The target was an ArsR family transcriptional regulator from a Bacteroidota bacterium, or possibly one domain of it.

Target sequence: MNTHTSIPKVQIAMEKCGYQSLHLMDDPDKLKRVARLMKTVGHPSRILIIDLLLEQDRLPVKDIYEAVDISQSSASQHLKALEDVGILISEREGKHICYMIQNNQVRNLLGCVTACTDC

Starting minibinder sequence: SDKALEIAYQRTKDFVEKRGIKASEKNKEQIAIFGLLTMYVVAEDMKGKEVSEEEMEKLFEDEEFKKHFFMLVNLLIRLMQKNGLIPKN

A model of the two together, with the target as the first chain:
């Protein structure tokens, strides 16, 4: 499913209701990347994987699929998708491949929505 | 489209305020964009197709949609907090 079809609808709705443009709305490539990240993350198993990695920092693949209670092949597919979009990174630790959140890339991708969350 | 945006803003605002994020005129546009984009992403994933404006207005009547919407919003907020993009609660 191509998520960029929603972006013009979002822009039109914001302008129609009198909202001012944001830097995000001025750069459609950034909005497209954020939408793609959201769509990739929006799968229930992927949400659980990221939730786990928010608490545990880094884990080998076996610990991930056991904790989320999915097959090894499903976990590998989800982890690859999350790595491809830039939210996770993998690293070999001895005999195991471990995954962790790619914090620098997450900041780069999600930083464009930070103004909506001032304290 | 007007109704969907207002729904997106209100539902997202209510949720983020429960998590300690204060809604104001400074961040109204970002909350609305974040909410509306999340609504489209979740709805189109669940339906496998584009969603009409009429369907958008009724999304929060569907308990499965609500579950997925707030799960994704919560996760994205936690990612932002972990990465210093918004304050931790």
């Amino acid at each position: 499913m191509n998520t960029h079809t929603s972006i013009p609808k979002v822009q039109i709705a914001m302008e129609k209701c009198g909202y001012q443009s944001l830097h995000l709305m001025d750069d459609p490539d950034k909005l497209k990347r954020v939408a793609r990240l959201m769509k990739t993350v929006g799968h229930p198993s992927r949400i659980l994987i990221i939730d786990l990695l928010l608490e545990q920092d880094r884990l080998p693949v076996k610990d991930i699929y056991e904790a989320v209670d999915i097959s090894q092949s499903s976990a590998s597919q989800h982890l690859k998708a999350l790595e491809d979009v830039g939210i996770l990174i993998s690293e070999r630790e001895g005999k195991h491949i471990c995954y962790m959140i790619q914090n620098n890339q997450v900041r780069n991708l999600l930083g464009c929505v930070t103004a909506c969350t001032d304290c | 489209s007007d109704k969907a945006l207002e729904i997106a803003y209100q539902r997202t605002k209510d949720f983020v305020e429960k998590r300690g994020i204060k809604a104001s005129e400074k961040n109204k546009e970002q909350i609305a964009i974040f909410g509306l984009l999340t609504m489209y992403v979740v709805a189109e994933d669940m339906k496998g197709k584009e969603v009409s404006e009429e369907e958008m207005e009724k999304l929060f009547e569907d308990e499965e949609f609500k579950k997925h919407f707030f799960m994704l919003v919560n996760l994205l907020i936690r990612l932002m907090q972990k990465n210093g993009l918004i304050p931790k609660n």

All structures and binding outcomes described here were predicted by computation, and none was measured.

The first candidate, L75A+M80L, was predicted to bind far worse than the starting design. Both positions lay in binder helix 4, where L75 had packed against target V41, I47 and I50, and M80 against target L110 and V113. The candidate could not be placed on the target with confidence. Alanine would leave much of the leucine's hydrophobic site empty, a plausible cause, although the two mutations were not separated.

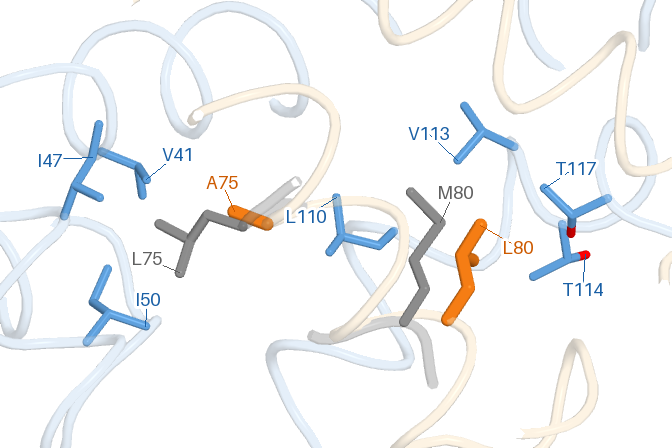
L75A+M80L overlaid on the earlier design's pose near target V41, I47, I50, L110 and V113, with old side chains gray, new ones orange and target residues blue. Only one of the repeated predictions is pictured each time, with dashes for its possible hydrogen bonds; the description keeps to bonds found in a majority of the models.

L37R+E50L underperformed the starting design in silico. In binder helix 2, L37 had touched target A35 and M38, whereas arginine retained only M38. Leucine at loop position 50 gave up the glutamate's salt bridge to target K9. The pose shifted, and binder L5 and E29 lost contact with target Y19. Either the charge added at a nonpolar site or the missing ion pair could have been responsible.

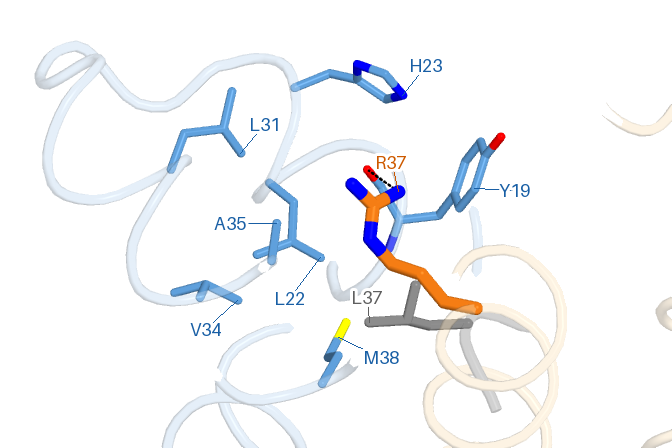
L37R with nearby target residues, including L31, V34, A35 and M38.

I31M+L75W was predicted to be strongly deleterious, and it yielded no reliable complex. Binder I31, in helix 2, had made no consistent contact with the target. Tryptophan may have been too bulky for the site that L75 occupied among target V41, I47 and I50. Together with the first candidate, this suggested a need for a medium-sized side chain there, although each substitution came with a second mutation.

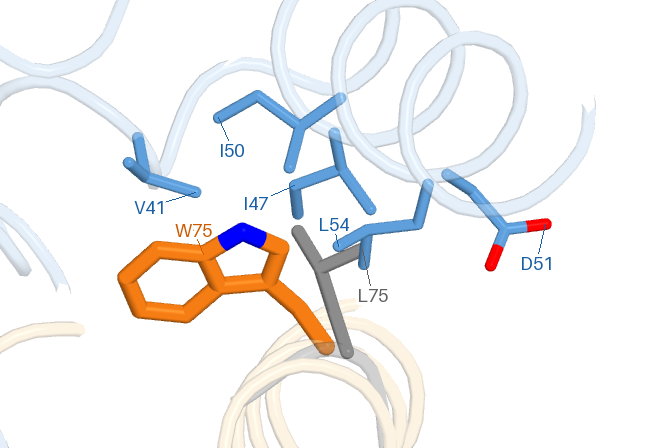
L75W beside target V41, I47, I50, D51 and L54.

The single mutation I33M was predicted to be neutral and was not retained. Methionine at this helix 2 position kept the isoleucine's contacts with target M14, L22 and L24 and also reached V113, while binder L37 picked up target V10. The patch appeared to accept either hydrophobic side chain, with no evident return on the extra packing.

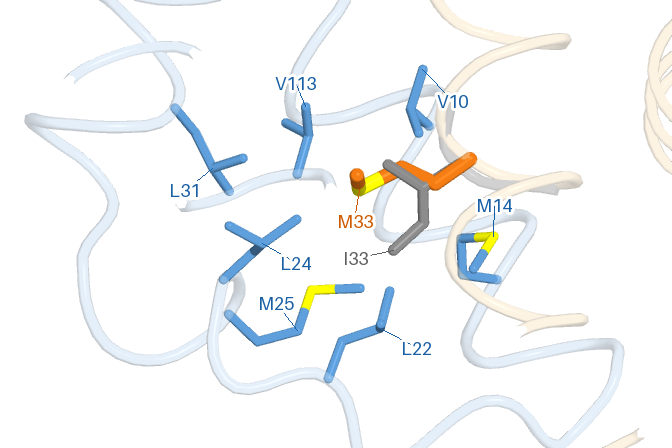
I33M among target M14, L22, L24 and V113.

K26W+L85T underperformed the starting design by a wide margin in silico, with no dependable binding pose. Binder K26 had only grazed target D118 from helix 2, but L85, in the loop after helix 4, had rested on target R107, L110 and G111. The smaller, more polar threonine may have covered that surface poorly, though the added tryptophan could also have contributed.

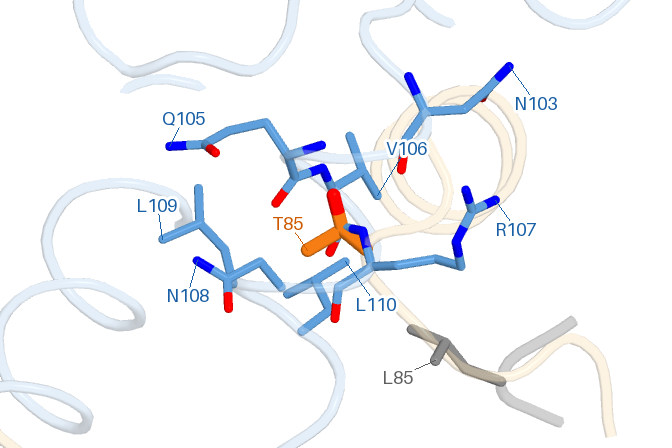
L85T overlaid on the earlier design's pose near target V106, R107 and L110.

For I31M+M80V, predicted binding was much worse. Binder position 31 still had no stable contact with the target. Valine at position 80 kept target L110 but exchanged V113 for T114. Elsewhere, binder E44 gained a salt bridge to target K9 and binder L5 lost target M14. These modest changes did not explain so large a decline, although valine's β-branching is generally less suited to a helix than methionine's flexible chain.

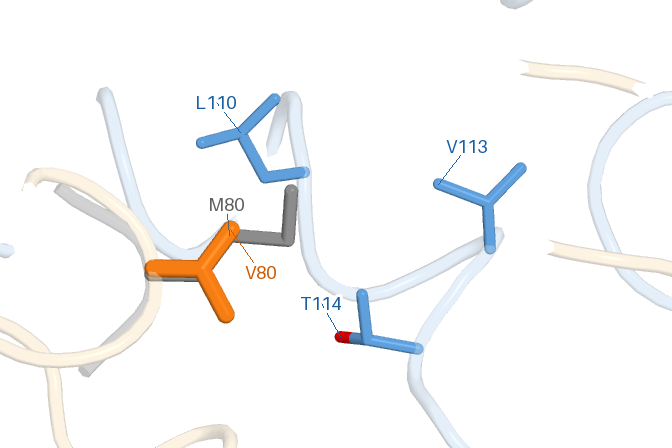
M80V next to target L110, V113 and T114.

E29M performed about as well as the starting design in silico and was set aside. In binder helix 2, E29 had packed against target M14, Y19, Q20 and L22 and hydrogen-bonded to the Q20 backbone. Methionine touched only C17 and Y19, and binder L5 and A32 lost Y19. The glutamate's hydrogen bond therefore seemed dispensable.

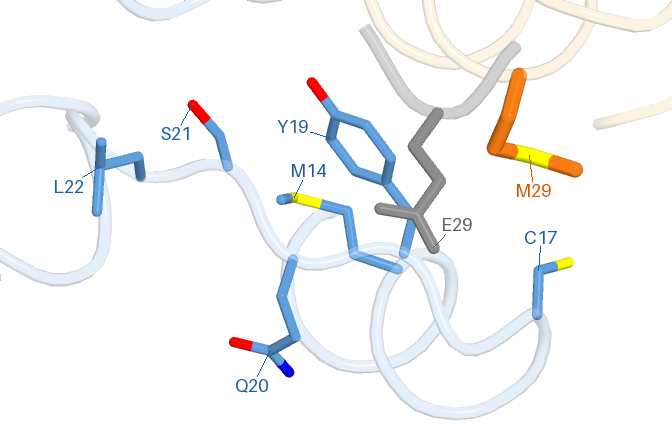
E29M near target M14, C17, Y19, Q20 and L22.

Q30Y+R78Y was predicted to bind far worse, and its position on the target was left unresolved. Binder Q30 had contacted target L22 from helix 2. In helix 4, R78 had formed salt bridges with target D51 and E55 while lying against L54. Tyrosine cannot supply the positive charge that complements these acidic residues, which offered a likely explanation without excluding an effect of Q30Y.

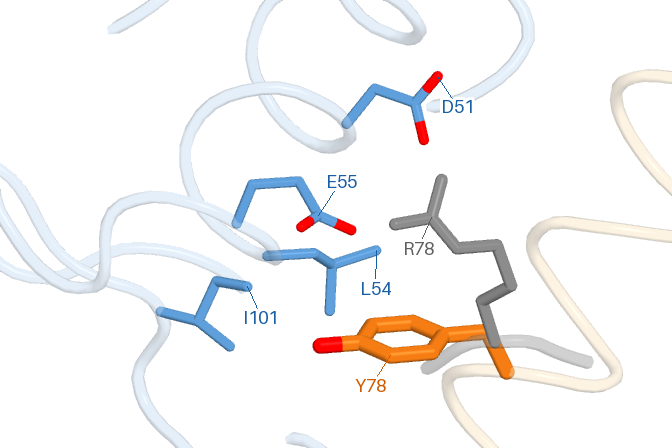
R78Y overlaid on the earlier design's pose beside target D51, L54 and E55.

I33M+I86V outperformed the starting design in silico and became the best design so far. Binder M33 contacted target M14, L24 and V113, giving up L22. In the C-terminal loop, I86 had only brushed target T114 and T117, whereas valine packed against T114. Binder E50 also gained a hydrogen bond to target T5. Because I33M alone had been neutral, the gain probably depended on I86V, by itself or in combination, perhaps because the shorter side chain let the loop settle closer.

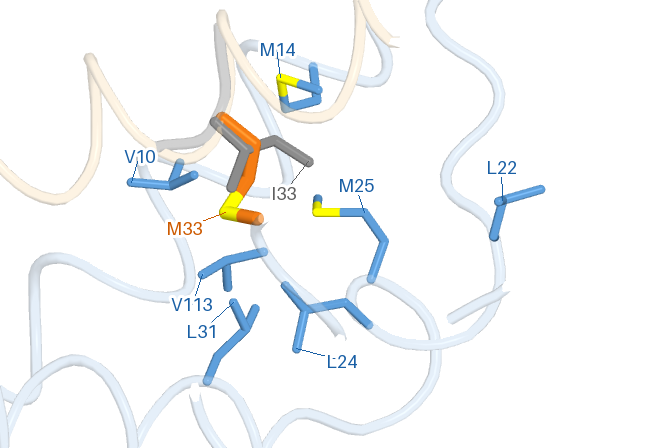
I33M with target M14, L22, L24 and V113.

On this new background, R78M+L85A was predicted to be severely deleterious, and no trustworthy pose emerged. Methionine removed the charge that binder R78 had presented to target D51 and E55. Alanine removed most of the side chain with which binder L85 had covered target R107, L110, G111 and T114. Both positions had featured in earlier large losses, but their individual contributions remained unknown.

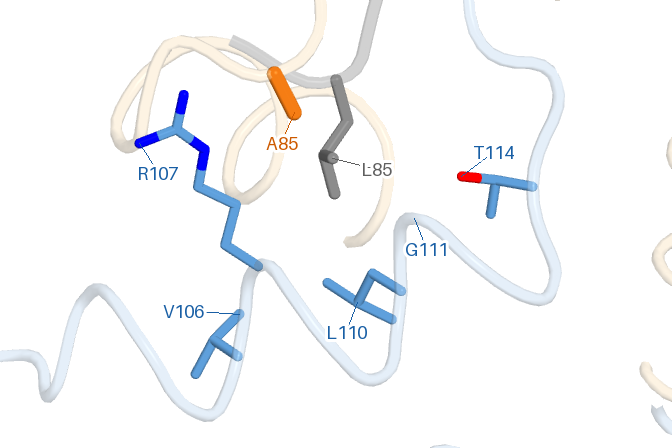
L85A near target R107, L110, G111 and T114.

E29K+N83E underperformed the best design so far in silico. Binder K29 contacted target Y19 and L22 but lacked the glutamate's hydrogen bond to the Q20 backbone, and binder A32 lost Y19. At the end of helix 4, N83 had hydrogen-bonded to target N103 and R107. Glutamate formed a salt bridge and a backbone hydrogen bond with R107, but lost the N103 hydrogen bond and the packing against V106. The new ion pair apparently did not offset the other changes.

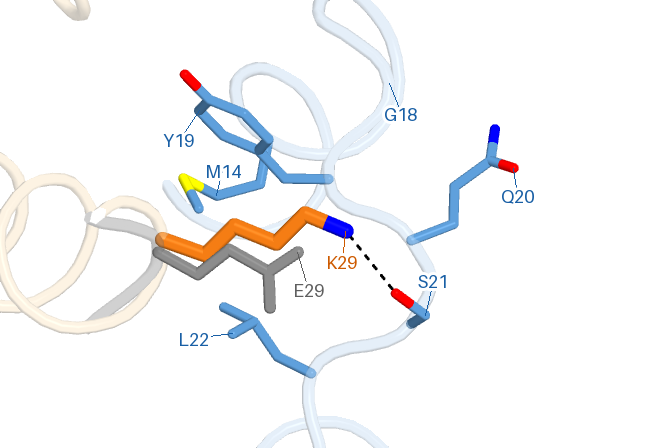
E29K near target Y19, Q20 and L22.

F70L+N83E was also predicted to bind worse. Binder E83 again paired with target R107, this time still packing against N103 and V106. Neither phenylalanine nor leucine at position 70 in helix 4 made a lasting target contact, so any effect there was probably indirect. Binder H68 gained a hydrogen bond to the target G42 backbone, while binder Y40 lost target V10 and binder L75 lost target V41. The contacts did not single out a cause.

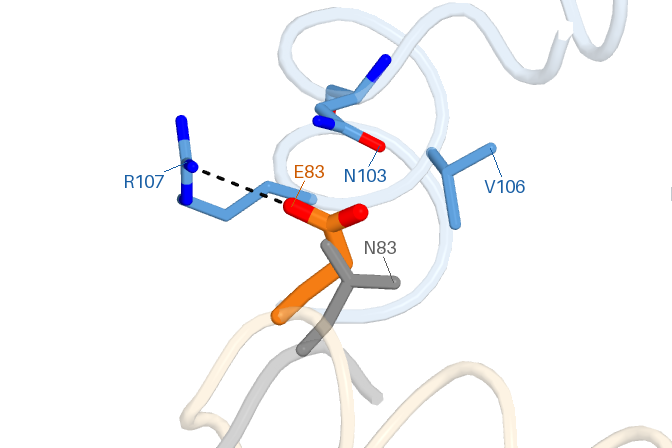
N83E beside target N103, V106 and R107.

K28I+N83E was predicted to be beneficial and replaced the best design so far. Binder K28 had packed against target Y19 from helix 2, whereas isoleucine made no persistent contact. Binder E83 formed the salt bridge with target R107 and packed against V106 and L110. The pose shifted: binder L5 and E29 left target Y19, binder F34 gained target L109 and C112, and binder L37 gained target A13. Since the same salt bridge had appeared in two poorer candidates, the benefit more plausibly came from the rearrangement that accompanied this pair of mutations.

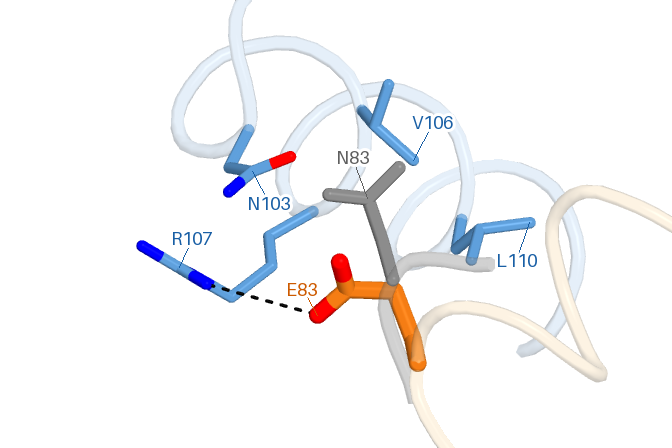
N83E with target N103, V106, R107 and L110.

With H68F+L85F, the design was predicted to bind much worse. In binder helix 4, H68 had hydrogen-bonded to the target G42 backbone and touched P44. Phenylalanine packed against G42, H43, P44 and I47, but its ring could not form that bond. Binder F85 contacted target L110, as leucine had, while binder Q30 lost target V113 and binder R78 lost its packing against target D51. The broader nonpolar contact may have been a poor exchange for the hydrogen bond, or the larger residue at 85 may have fitted badly.

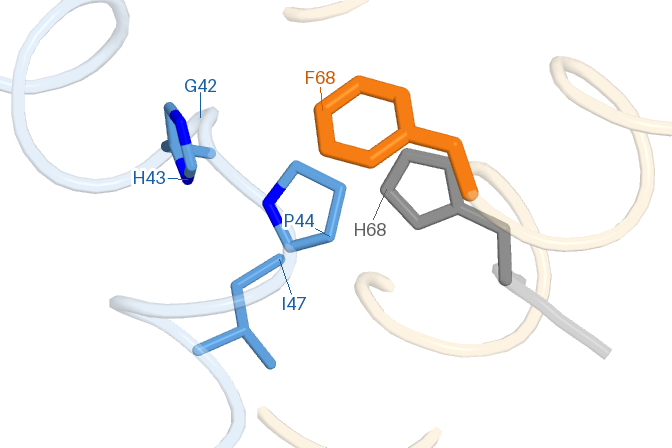
H68F next to target G42, H43, P44 and I47.

M80I+E83M substantially underperformed the best design so far in silico. Binder I80 kept the contact with target L110. Binder M83 packed against target N103, V106, R107 and L110 and made a backbone hydrogen bond to R107, but the salt bridge was gone. Binder F34 also lost target C112, and binder K82 lost its hydrogen bond to target N103. The missing charge may have mattered, as may the replacement of M80, which had accompanied a large decline with leucine and valine as well.

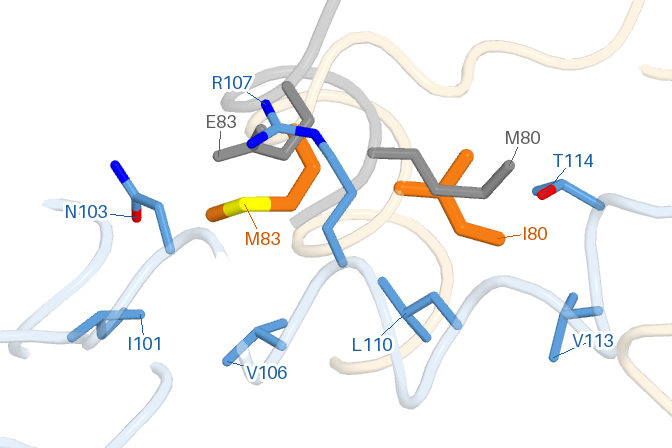
M80I+E83M near target N103, V106, R107, L110 and V113.

E29K alone was predicted to bind better and was carried forward. In the shifted pose, binder E29 had made only marginal contact with target T117. Lysine packed against the target's C-terminal C119 and hydrogen-bonded to its backbone, and binder Q30 gained a hydrogen bond to the target C116 backbone. A long, positively charged donor probably suited this chain end better than glutamate did. When paired with N83E in the earlier, poorer candidate, K29 had faced target Y19 and L22 instead, so its value seemed to depend on the pose.

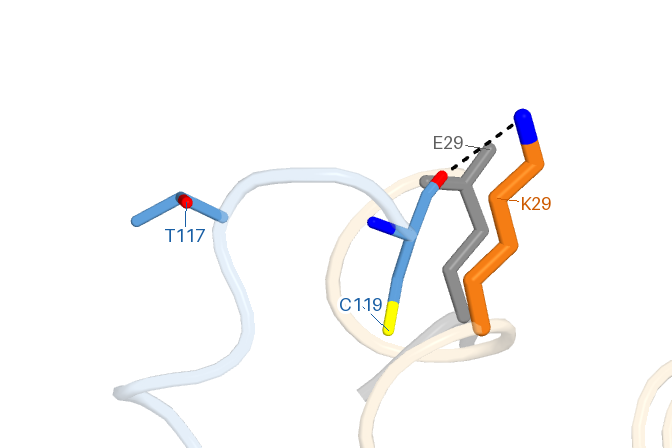
E29K beside target T117 and C119.

M71G was predicted to be highly deleterious. From binder helix 4, M71 had packed against target P44, I47 and L48, whereas glycine scarcely reached I47. The losses extended further: binder V41 left target M38, binder E44 lost its hydrogen bond to target S6, and binder E50 lost its salt bridge to target K9. Glycine probably both emptied a hydrophobic site and destabilized the helix.

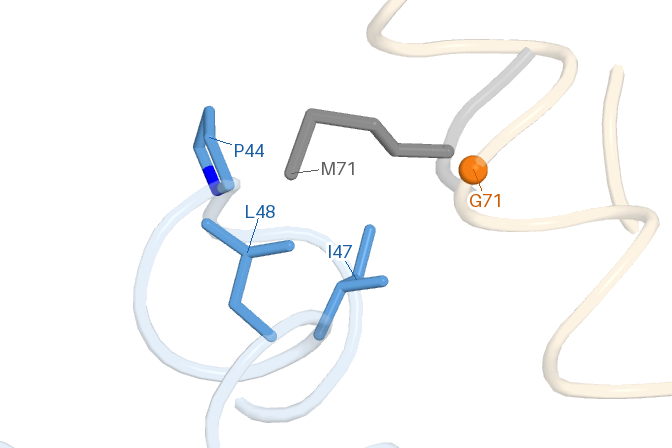
M71G near target P44, I47 and L48.

The best design overall carried K28I+E29K+I33M+N83E+I86V. It had a confidently modelled interface and was predicted to bind far better than the starting design.

Final sequence: SDKALEIAYQRTKDFVEKRGIKASEKNIKQIAMFGLLTMYVVAEDMKGKEVSEEEMEKLFEDEEFKKHFFMLVNLLIRLMQKEGLVPKN

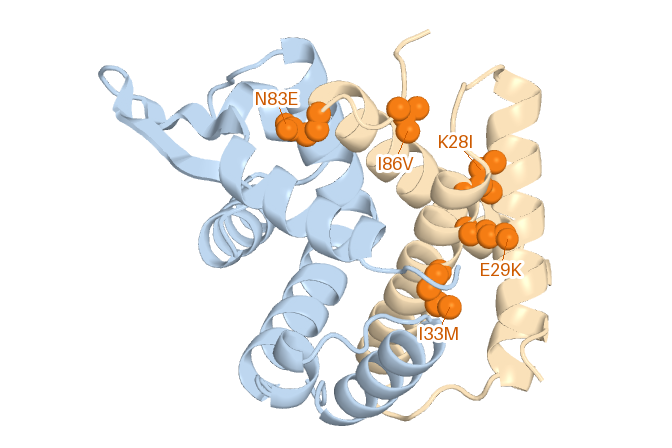
The final complex, with the target pale blue, the binder pale orange and the side chains that differ from the start as orange spheres.

Taken together, the predictions favored a hydrophobic interface carried by binder helices 2 and 4. In helix 4, this meant M71 on target P44, I47 and L48, a medium-sized aliphatic L75 on target I47 and I50, and L79 and M80 on target L110, supported by L85 in the following loop. In helix 2, binder F34 and L37 covered target M38, with F34 extending to target L109, C112 and V113. Binder position 33 accepted isoleucine or methionine in the original pose, and valine appeared preferable to isoleucine at 86.

Around this core, the predictions favored complementary polar side chains: binder R78 against target D51 and E55, binder E44 and E50 against target K9, and binder H68 against the target G42 backbone. In the final pose they also favored binder E83 against target R107, and binder K29 and Q30 as hydrogen-bond donors to the target's C-terminal backbone. They argued against stripping the side chain from binder position 71, markedly resizing 75 or 85, replacing M80, adding charge at 37, or neutralizing 78 or the acquired glutamate at 83. Only the effects of E29K, I33M and M71G were tested singly, so the other preferences remain inferences from paired mutations and modelled contacts.